Student: The target is the nucleotide modification associated domain-containing protein from Bacteroidota.

Target sequence: MTDKTLAQYRQIMVTCRQLFDQKNKDYGTSWRILRLPSITDQIYIKAQRIRTIQDKGSQMVGDDIASEFIGIINYSLMALIQIQLRNDTRLEIPLREVTEYYQKHSEVSQQLLSHKNHDYGEAWRVMRITSITDIILMKLLRIKRIEDNQGKTLVSEGIDAGYKDMINYSVFALILMMEQNQNQVNNQANNHEQNHERKNQKIEKL

Starting nanobody: QVQLQESGGGLVQPGGSLRLSCAASGTIASMFLMGWYRQAPGKERELVASIFSDGSTNYAESVEGRFTISRDNVKNTLYLQMNSLKPEDTAMYYCRDFIINSWGQGTQVTVSS

The two are predicted to dock like this:
């Protein structure tokens, strides 16, 4: 993983954790009542909202999807915690413990990305954000099928991998949103004047 | 809790300039994606500009080239530099944190001869 990508990933995950911690402070761990299918449905609703906004085609409403991707990350981490704690009956968990579980699952998801980037490079950087949304929807439909068919034995087989993938795809989408805006600004700016001033270093009066 | 407080509005002549500020208190992480909206009387609220924590920006077509959004991460403050103001820019301007969906109370900008 490049140093740039790692810094972007970490910046996004800090934001996600701080929001998660604030909600736990405000509401406790009331989300512990949620069964995995309920969490899957919440993520599905968010992914559908993203698709609906993308279908409008307006860049100015496109920024609203950022909060939905952050929500997908946090609900997916919440699902991983629920899988880990499947035999734990506590509804209220000390917030220090919950933060540790969150951080460990976040680190595992980051390590998974580092292994894939080592093997395949950063191929996701050429993806469309709309394609990322569709992949997340496809993974959600697979998870829902597993949940609907697991009346017999399997609790988490393949599902935890699906949540980790959705975390990483959501991070990719957020990185691409930031980079696409930066590319748009560079193309629209008078690049000769700004590049010339920065090259000459007379300009850092901003 | 994050609190957003706008300032810097006022009355200005066409062609003039104003600089709006939005002070954020509370959590720094909630400033991941920030924006300025405006609402003219009888119209819907519209996004004017947005900025990510890495400094990347987006602008409404109507203000591109005239307005500049910026941020000071040390002061947790968002700015909107408005140049070449037009009567059509007259509106209440609001600061928003997109991630927590938090809004300021607004600051009035009036562009009038």
């Amino acid at each position: 993983m490049t140093d740039k990508t790692l810094a972007q990933y970490r910046q996004i995950m800090v934001t996600c954790r701080q929001l998660f911690d604030q909600k736990n402070k405000d509401y406790g761990t009331s989300w512990r009542i949620l069964r995995l299918p309920s969490i899957t449905d919440q993520i599905y609703i968010k992914a559908q909202r993203i698709r609906t906004i993308q279908d409008k085609g307006s860049q100015m409403v496109g920024d609203d999807i950022a909060s939905e991707f952050i929500g997908i990350i946090n609900y997916s981490l919440m699902a991983l915690i629920q899988i880990q704690l499947r035999n734990d009956t506590r509804l209220e968990i000390p917030l220090r413990e919950v933060t540790e579980y969150y951080q460990k699952h976040s680190e595992v998801s980051q390590q998974l990305l580092s292994h894939k980037n080592h093997d395949y490079g950063e191929a996701w950087r050429v993806m469309r954000i709309t394609s990322i949304t569709d992949i997340i929807l496809m993974k959600l439909l697979r998870i829902k099928r597993i949940e609907d068919n697991q009346g017999k034995t399997l609790v988490s087989e393949g599902i935890d991998a699906g949540y980790k993938d959705m975390i990483n795809y959501s991070v990719f989408a957020l990185i691409l949103m930031m980079e696409q805006n930066q590319n748009q600004v560079n193309n629209q700016a008078n690049n000769h004047e700004q590049n010339h001033e920065r090259k000459n270093q007379k300009i850092e009066k901003l | 809790q994050v609190q957003l407080q706008e300032s810097g509005g006022g009355l200005v002549q066409p062609g003039g300039s104003l600089r709006l500020s939005c002070a954020a208190s509370g959590t720094i992480a909630s400033m991941f994606l920030m924006g300025w909206y405006r609402q003219a009387p009888g119209k819907e609220r519209e996004l004017v500009a947005s900025i990510f924590s890495d400094g990347s920006t987006n602008y409404a077509e109507s203000v591109e080239g005239r307005f500049t959004i910026s941020r000071d991460n040390v002061k947790n403050t968002l700015y909107l530099q408005m140049n070449s103001l037009k009567p059509e820019d007259t509106a209440m301007y609001y600061c928003r944190d997109f991630i927590i969906n938090s809004w300021g109370q607004g600051t009035q900008v009036t562009v009038s001869s």

Tutor: All structures and binding outcomes here are predictions, with no affinity measurements behind them.

Student: Numbering each chain sequentially, what does S56R+T57P+R96S do to the nanobody?

Tutor: It is predicted to bind far more weakly than the start, our reference. Binder S56 in CDR2 hydrogen-bonds to the target's M178 backbone, T57 grazes target N181 and V185, and R96 in CDR3 forms a salt bridge with target D64. The mutant has no reliable pose. Losing the charge pair could explain that, but so could arginine's bulk or proline's rigidity.

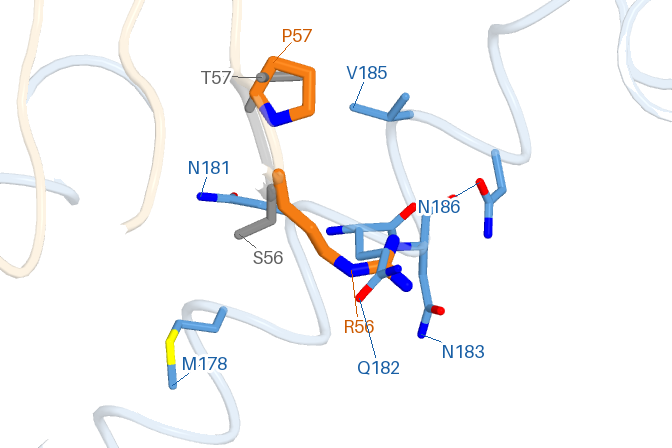
S56R+T57P overlaid on the reference pose near target M178, N181 and Q182, with old side chains gray, new ones orange and target residues blue. Here and below, any dashes link polar atoms that lie close in one sampled model; a bond that most other predictions lack is treated as absent in the text.

Student: What about F32Q+F52H+I99V?

Tutor: That comes out far behind in the prediction. In the reference, F32 in CDR1 rests against target I12, T15, I70 and M178, F52 against target M177 and M178, and I99 against target L19, A66, S67 and I70. The mutant cannot be placed confidently, plausibly because more polar or smaller side chains cover this largely hydrophobic surface poorly.

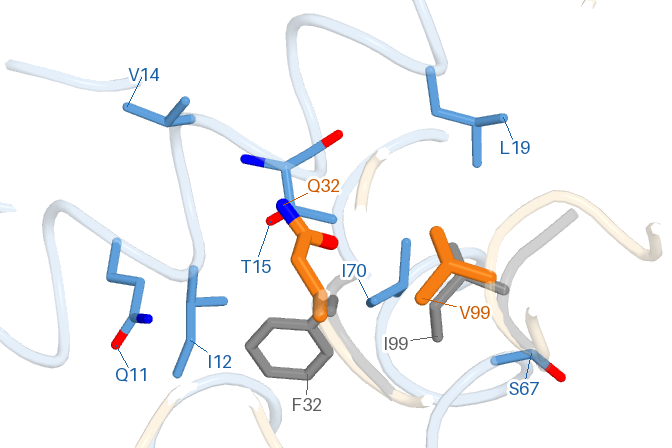
F32Q+I99V on the reference pose, beside target I12, T15, L19 and I70.

Student: And F32I+I99R?

Tutor: Predicted binding is much worse, with no dependable pose. Isoleucine lacks the broad ring that meets target I12 and M178, while arginine brings a charge toward target L19 and I70. Burying an unpaired charge is generally costly, though either substitution could be responsible.

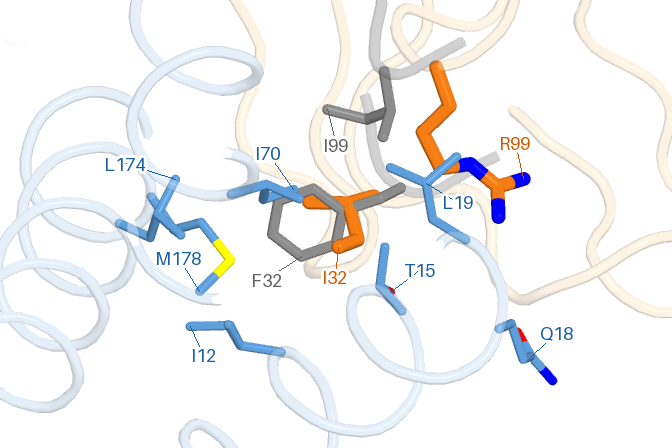
F32I+I99R on the reference pose, among target I12, L19, I70 and M178.

Student: How does F32Y+N58H fare?

Tutor: It is far less likely to bind, by the model. Tyrosine adds only a hydroxyl to binder F32, and N58 merely brushes target Q59, D63, N181 and Q184. With the mutant's placement uncertain, the contacts do not explain so large a drop.

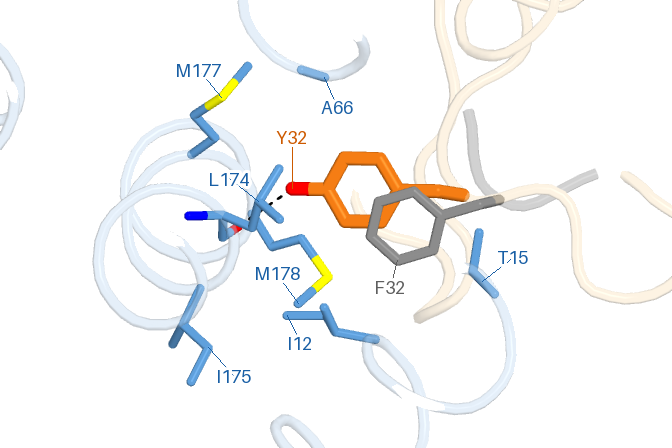
F32Y near target I12, T15, L174 and M178.

Student: What happens with T27D+S50L?

Tutor: The predicted effect is strongly negative, and no clear pose emerges. Binder T27 has no consistent partner, whereas S50 hydrogen-bonds to target D63. Leucine cannot make that bond and needs more room, making it the likelier culprit, although the added charge at 27 may matter.

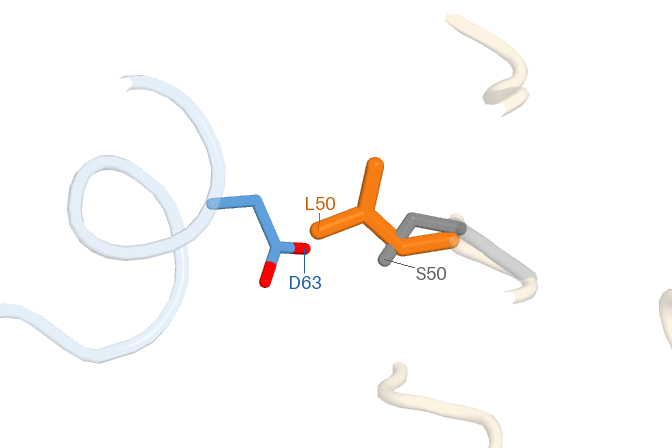
S50L on the reference pose, next to target D63.

Student: And S50N+N58F?

Tutor: This mutant is predicted to bind much more weakly, and its position is unresolved. Asparagine can donate a hydrogen bond, but perhaps not with the geometry serine offers target D63. Phenylalanine also puts a large nonpolar ring among the polar target residues around binder position 58.

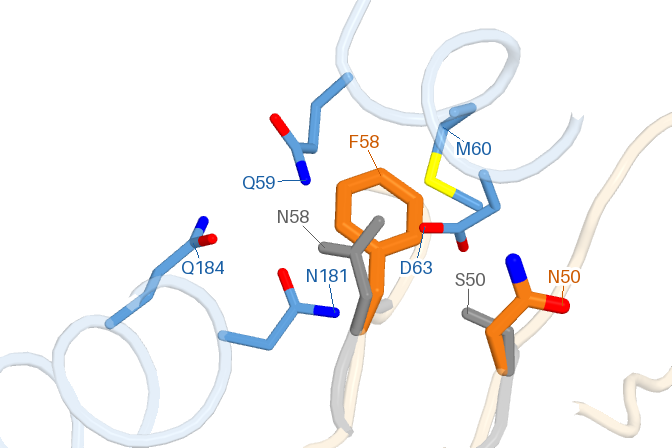
S50N+N58F on the reference pose, near target Q59, D63 and N181.

Student: What does T27P+D54N+I99F give?

Tutor: It falls far behind in the prediction. Binder D54 lies against target M178, and I99 against the target patch around L19 and I70. Phenylalanine might crowd that patch, or proline might distort CDR1, but without a trustworthy pose the three effects cannot be separated.

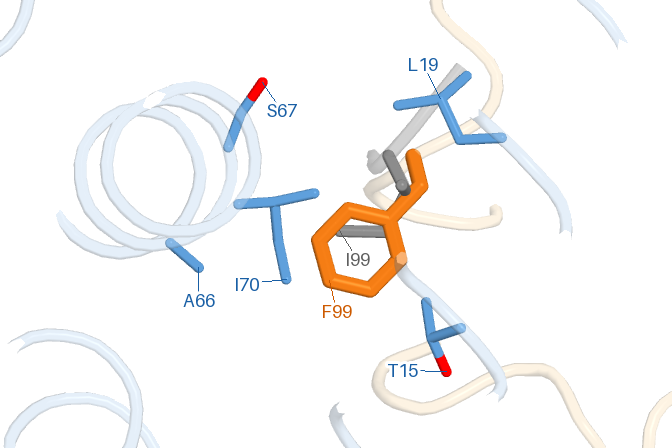
I99F among target T15, L19, A66, S67 and I70.

Student: How about S53I+I100F?

Tutor: It is predicted to bind more tightly and becomes the reference. Binder I100 only skims target L19, whereas F100 lies against both L19 and Q22. I53 trades serine's hydrogen bond to target Q11 for packing against the same residue. The pose shifts, with binder I99 gaining target T15 and losing A66. The ring's wider coverage of the helix may help, but neither substitution is tested alone.

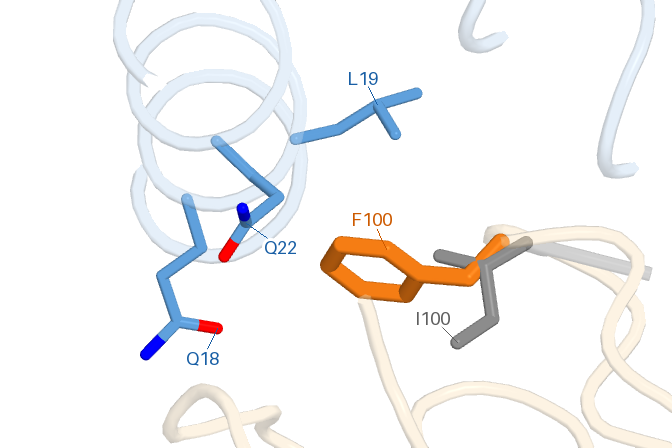
I100F beside target Q18, L19 and Q22.

Student: From that reference, what does I53S+N58D do?

Tutor: The model makes it much less likely to bind and finds no convincing pose. It removes the isoleucine against target Q11 and the N58 amide, which now hydrogen-bonds to the target's Q59 backbone. Aspartate cannot donate that bond and may repel target D63. Since the start holds a pose with S53, N58D is the stronger suspect.

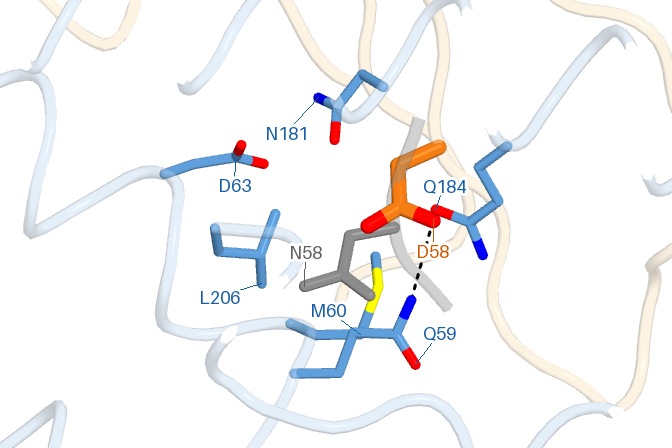
N58D near target Q59, M60, D63 and N181.

Student: And S30N+D54N+N58R?

Tutor: This comes out ahead in the prediction, and all three substitutions join the reference. Binder R58 exchanges the bond to the target's Q59 backbone for a salt bridge with D63 and packing against N181. Binder N54 still rests on target M178 and adds hydrogen bonds to its backbone and to Q182. At binder position 30, the hydrogen bond moves from target Q18 to T15, and the binder's Q1 gains a backbone bond to target Q22. Better matching of charges and hydrogen bonds is a plausible cause, with credit going to the set.

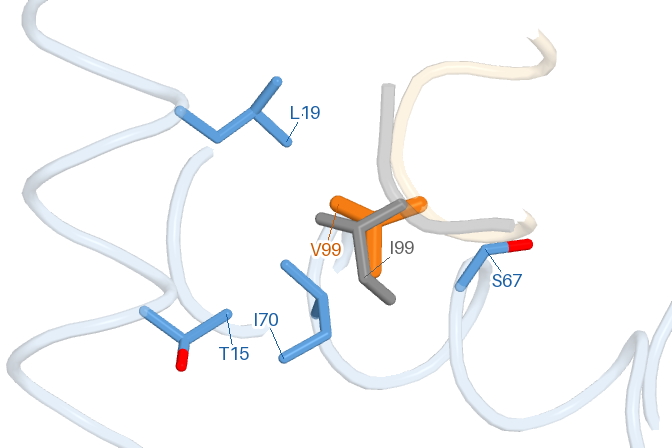
I99V on the reference pose, near target T15, L19, S67 and I70.

Student: Going back to the S53I+I100F reference, what of F52N+D54A+I99V, which precedes that mutant?

Tutor: It is predicted to bind far worse than that earlier reference, with no reliable pose, and is not carried forward. There, binder F52 contacts target A66, M177 and M178, D54 contacts target M178, and I99 contacts target T15, L19, S67 and I70. Every replacement is smaller, so lost packing is a reasonable inference. The reference from here on is the one that adds S30N+D54N+N58R.

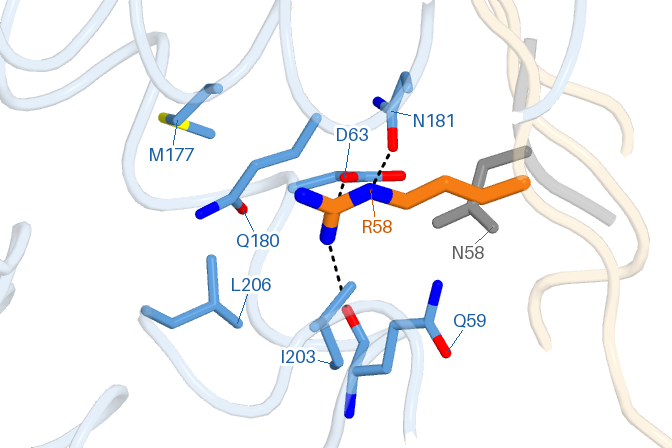
N58R beside target Q59, D63 and N181.

Student: What does L33V+F98S+F100P do?

Tutor: Its predicted effect is large and negative. Binder V33 keeps leucine's contact with target D63, but S98 only grazes that residue where phenylalanine packs against it. P100 retains a faint touch on target L19 in place of the ring's coverage of Q18, L19 and Q22. The pose shifts, and binder Q1 and N30 lose their hydrogen bonds. New contacts, including a bond from binder Y37 to target D63, apparently cannot make up for the two CDR3 rings.

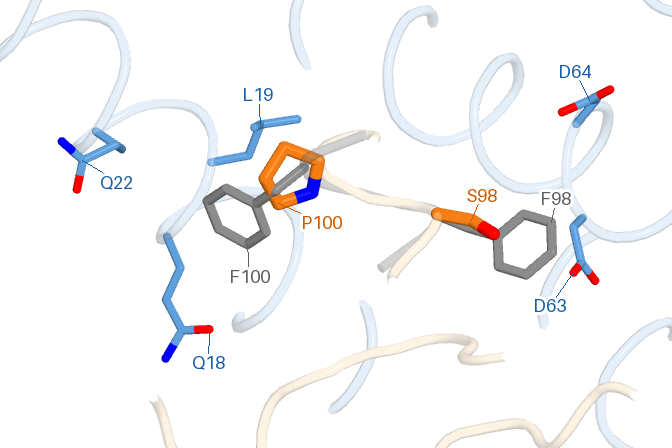
F98S+F100P near target Q18, L19, Q22 and D63.

Student: How does F32Y+S50G+F52L compare?

Tutor: Much weaker binding is predicted, and the placement is uncertain. Glycine removes the hydroxyl that bonds to target D63, leucine replaces the ring against target M177 and M178, and tyrosine alters the ring against target I12 and T15. Any of these could contribute.

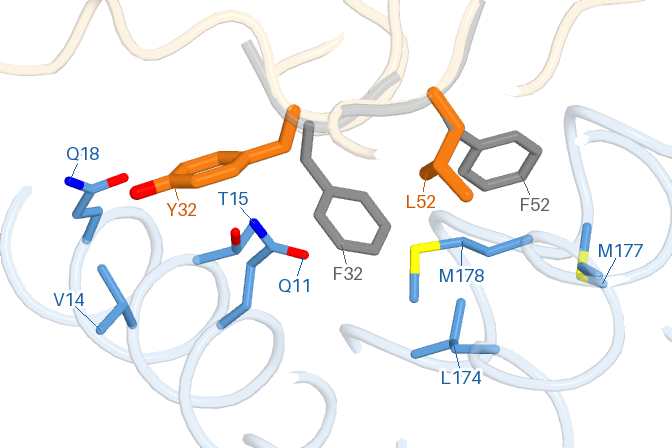
F32Y+F52L on the reference pose, near target T15, M177 and M178.

Student: What about F32Q+F52I+I99V?

Tutor: By the model, it is far less likely to bind, and it has no settled pose. Both binder rings touching target M178 disappear, and the side chain against target L19 and I70 shortens. Keeping position 52 hydrophobic is apparently not enough alongside the other two substitutions.

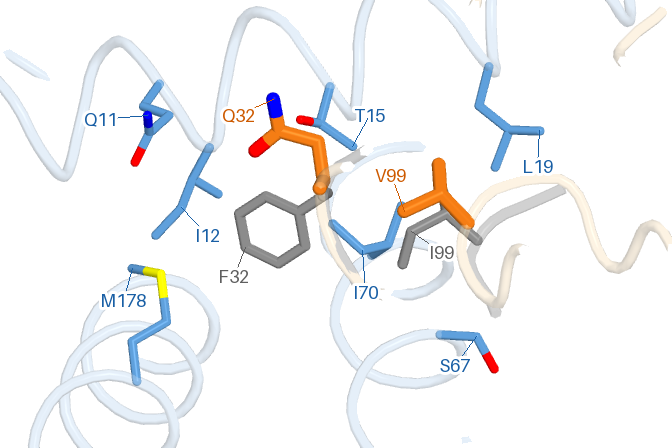
F32Q+I99V on the reference pose, among target I12, L19, I70 and M178.

Student: And F32Y+F52D?

Tutor: It lands far behind in the prediction. Binder Y32 keeps phenylalanine's contacts with target I12, T15 and M178, but D52 loses target M177 and keeps only M178. Binder N54 also loses its packing and backbone bond with target M178, although S56 gains a bond to target Q182. This points toward a charge sitting poorly against the methionines, without clearing tyrosine, which appears only in mutants that fall behind.

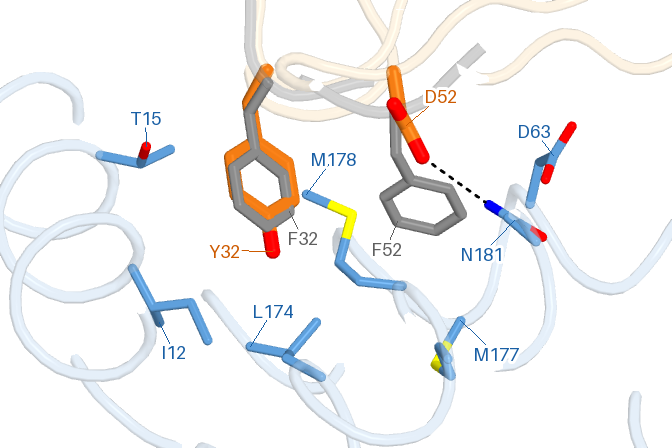
F32Y+F52D beside target I12, T15, M177 and M178.

Student: What happens with S50D+R58G?

Tutor: It is predicted to bind much worse. Binder D50 puts a negative charge beside target D63, where serine offers a hydrogen bond. G58 gives up the salt bridge to that same aspartate and scarcely reaches target N181. Two attractions seem to give way to a repulsion.

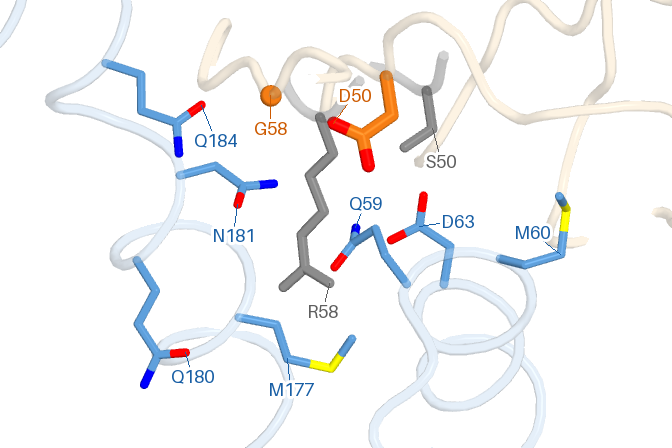
S50D+R58G near target Q59, D63 and N181.

Student: Which design is best overall?

Tutor: The one carrying S30N+S53I+D54N+N58R+I100F. It is predicted to bind far better than the start, and its interface is modelled with confidence.

Its sequence: QVQLQESGGGLVQPGGSLRLSCAASGTIANMFLMGWYRQAPGKERELVASIFINGSTRYAESVEGRFTISRDNVKNTLYLQMNSLKPEDTAMYYCRDFIFNSWGQGTQVTVSS

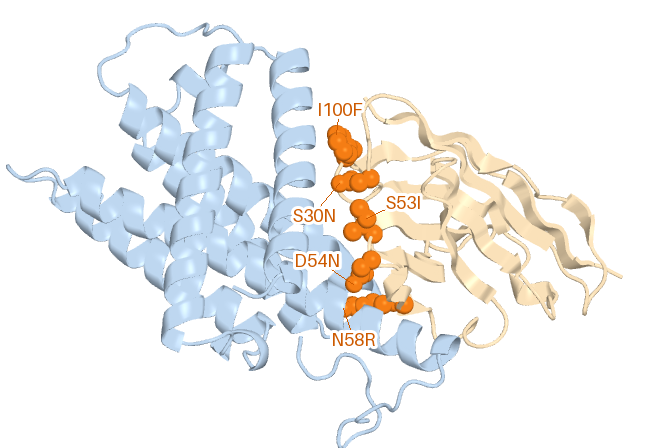
The final complex, with the target pale blue, the binder pale orange and side chains that differ from the start as orange spheres.

Student: So what does this target want from a binder?

Tutor: The predictions favor broad hydrophobic coverage of its helices: binder F32 against target I12, T15 and M178, F52 against target M177 and M178, I99 against target L19 and I70, and F100 against target Q18, L19 and Q22. They also favor complementing the target's acidic pair, with binder S50 and R58 bonding to D63, L33 and F98 packing against it, and R96 pairing with D64. Around these, binder N30, N54 and S56 supply hydrogen bonds, and I53 rests on target Q11.

Because the substitutions come in groups, each single preference is an inference. Still, the predictions argue against shrinking those rings or making them polar, replacing I99, enlarging S50, removing either arginine, or placing a negative charge near target D63.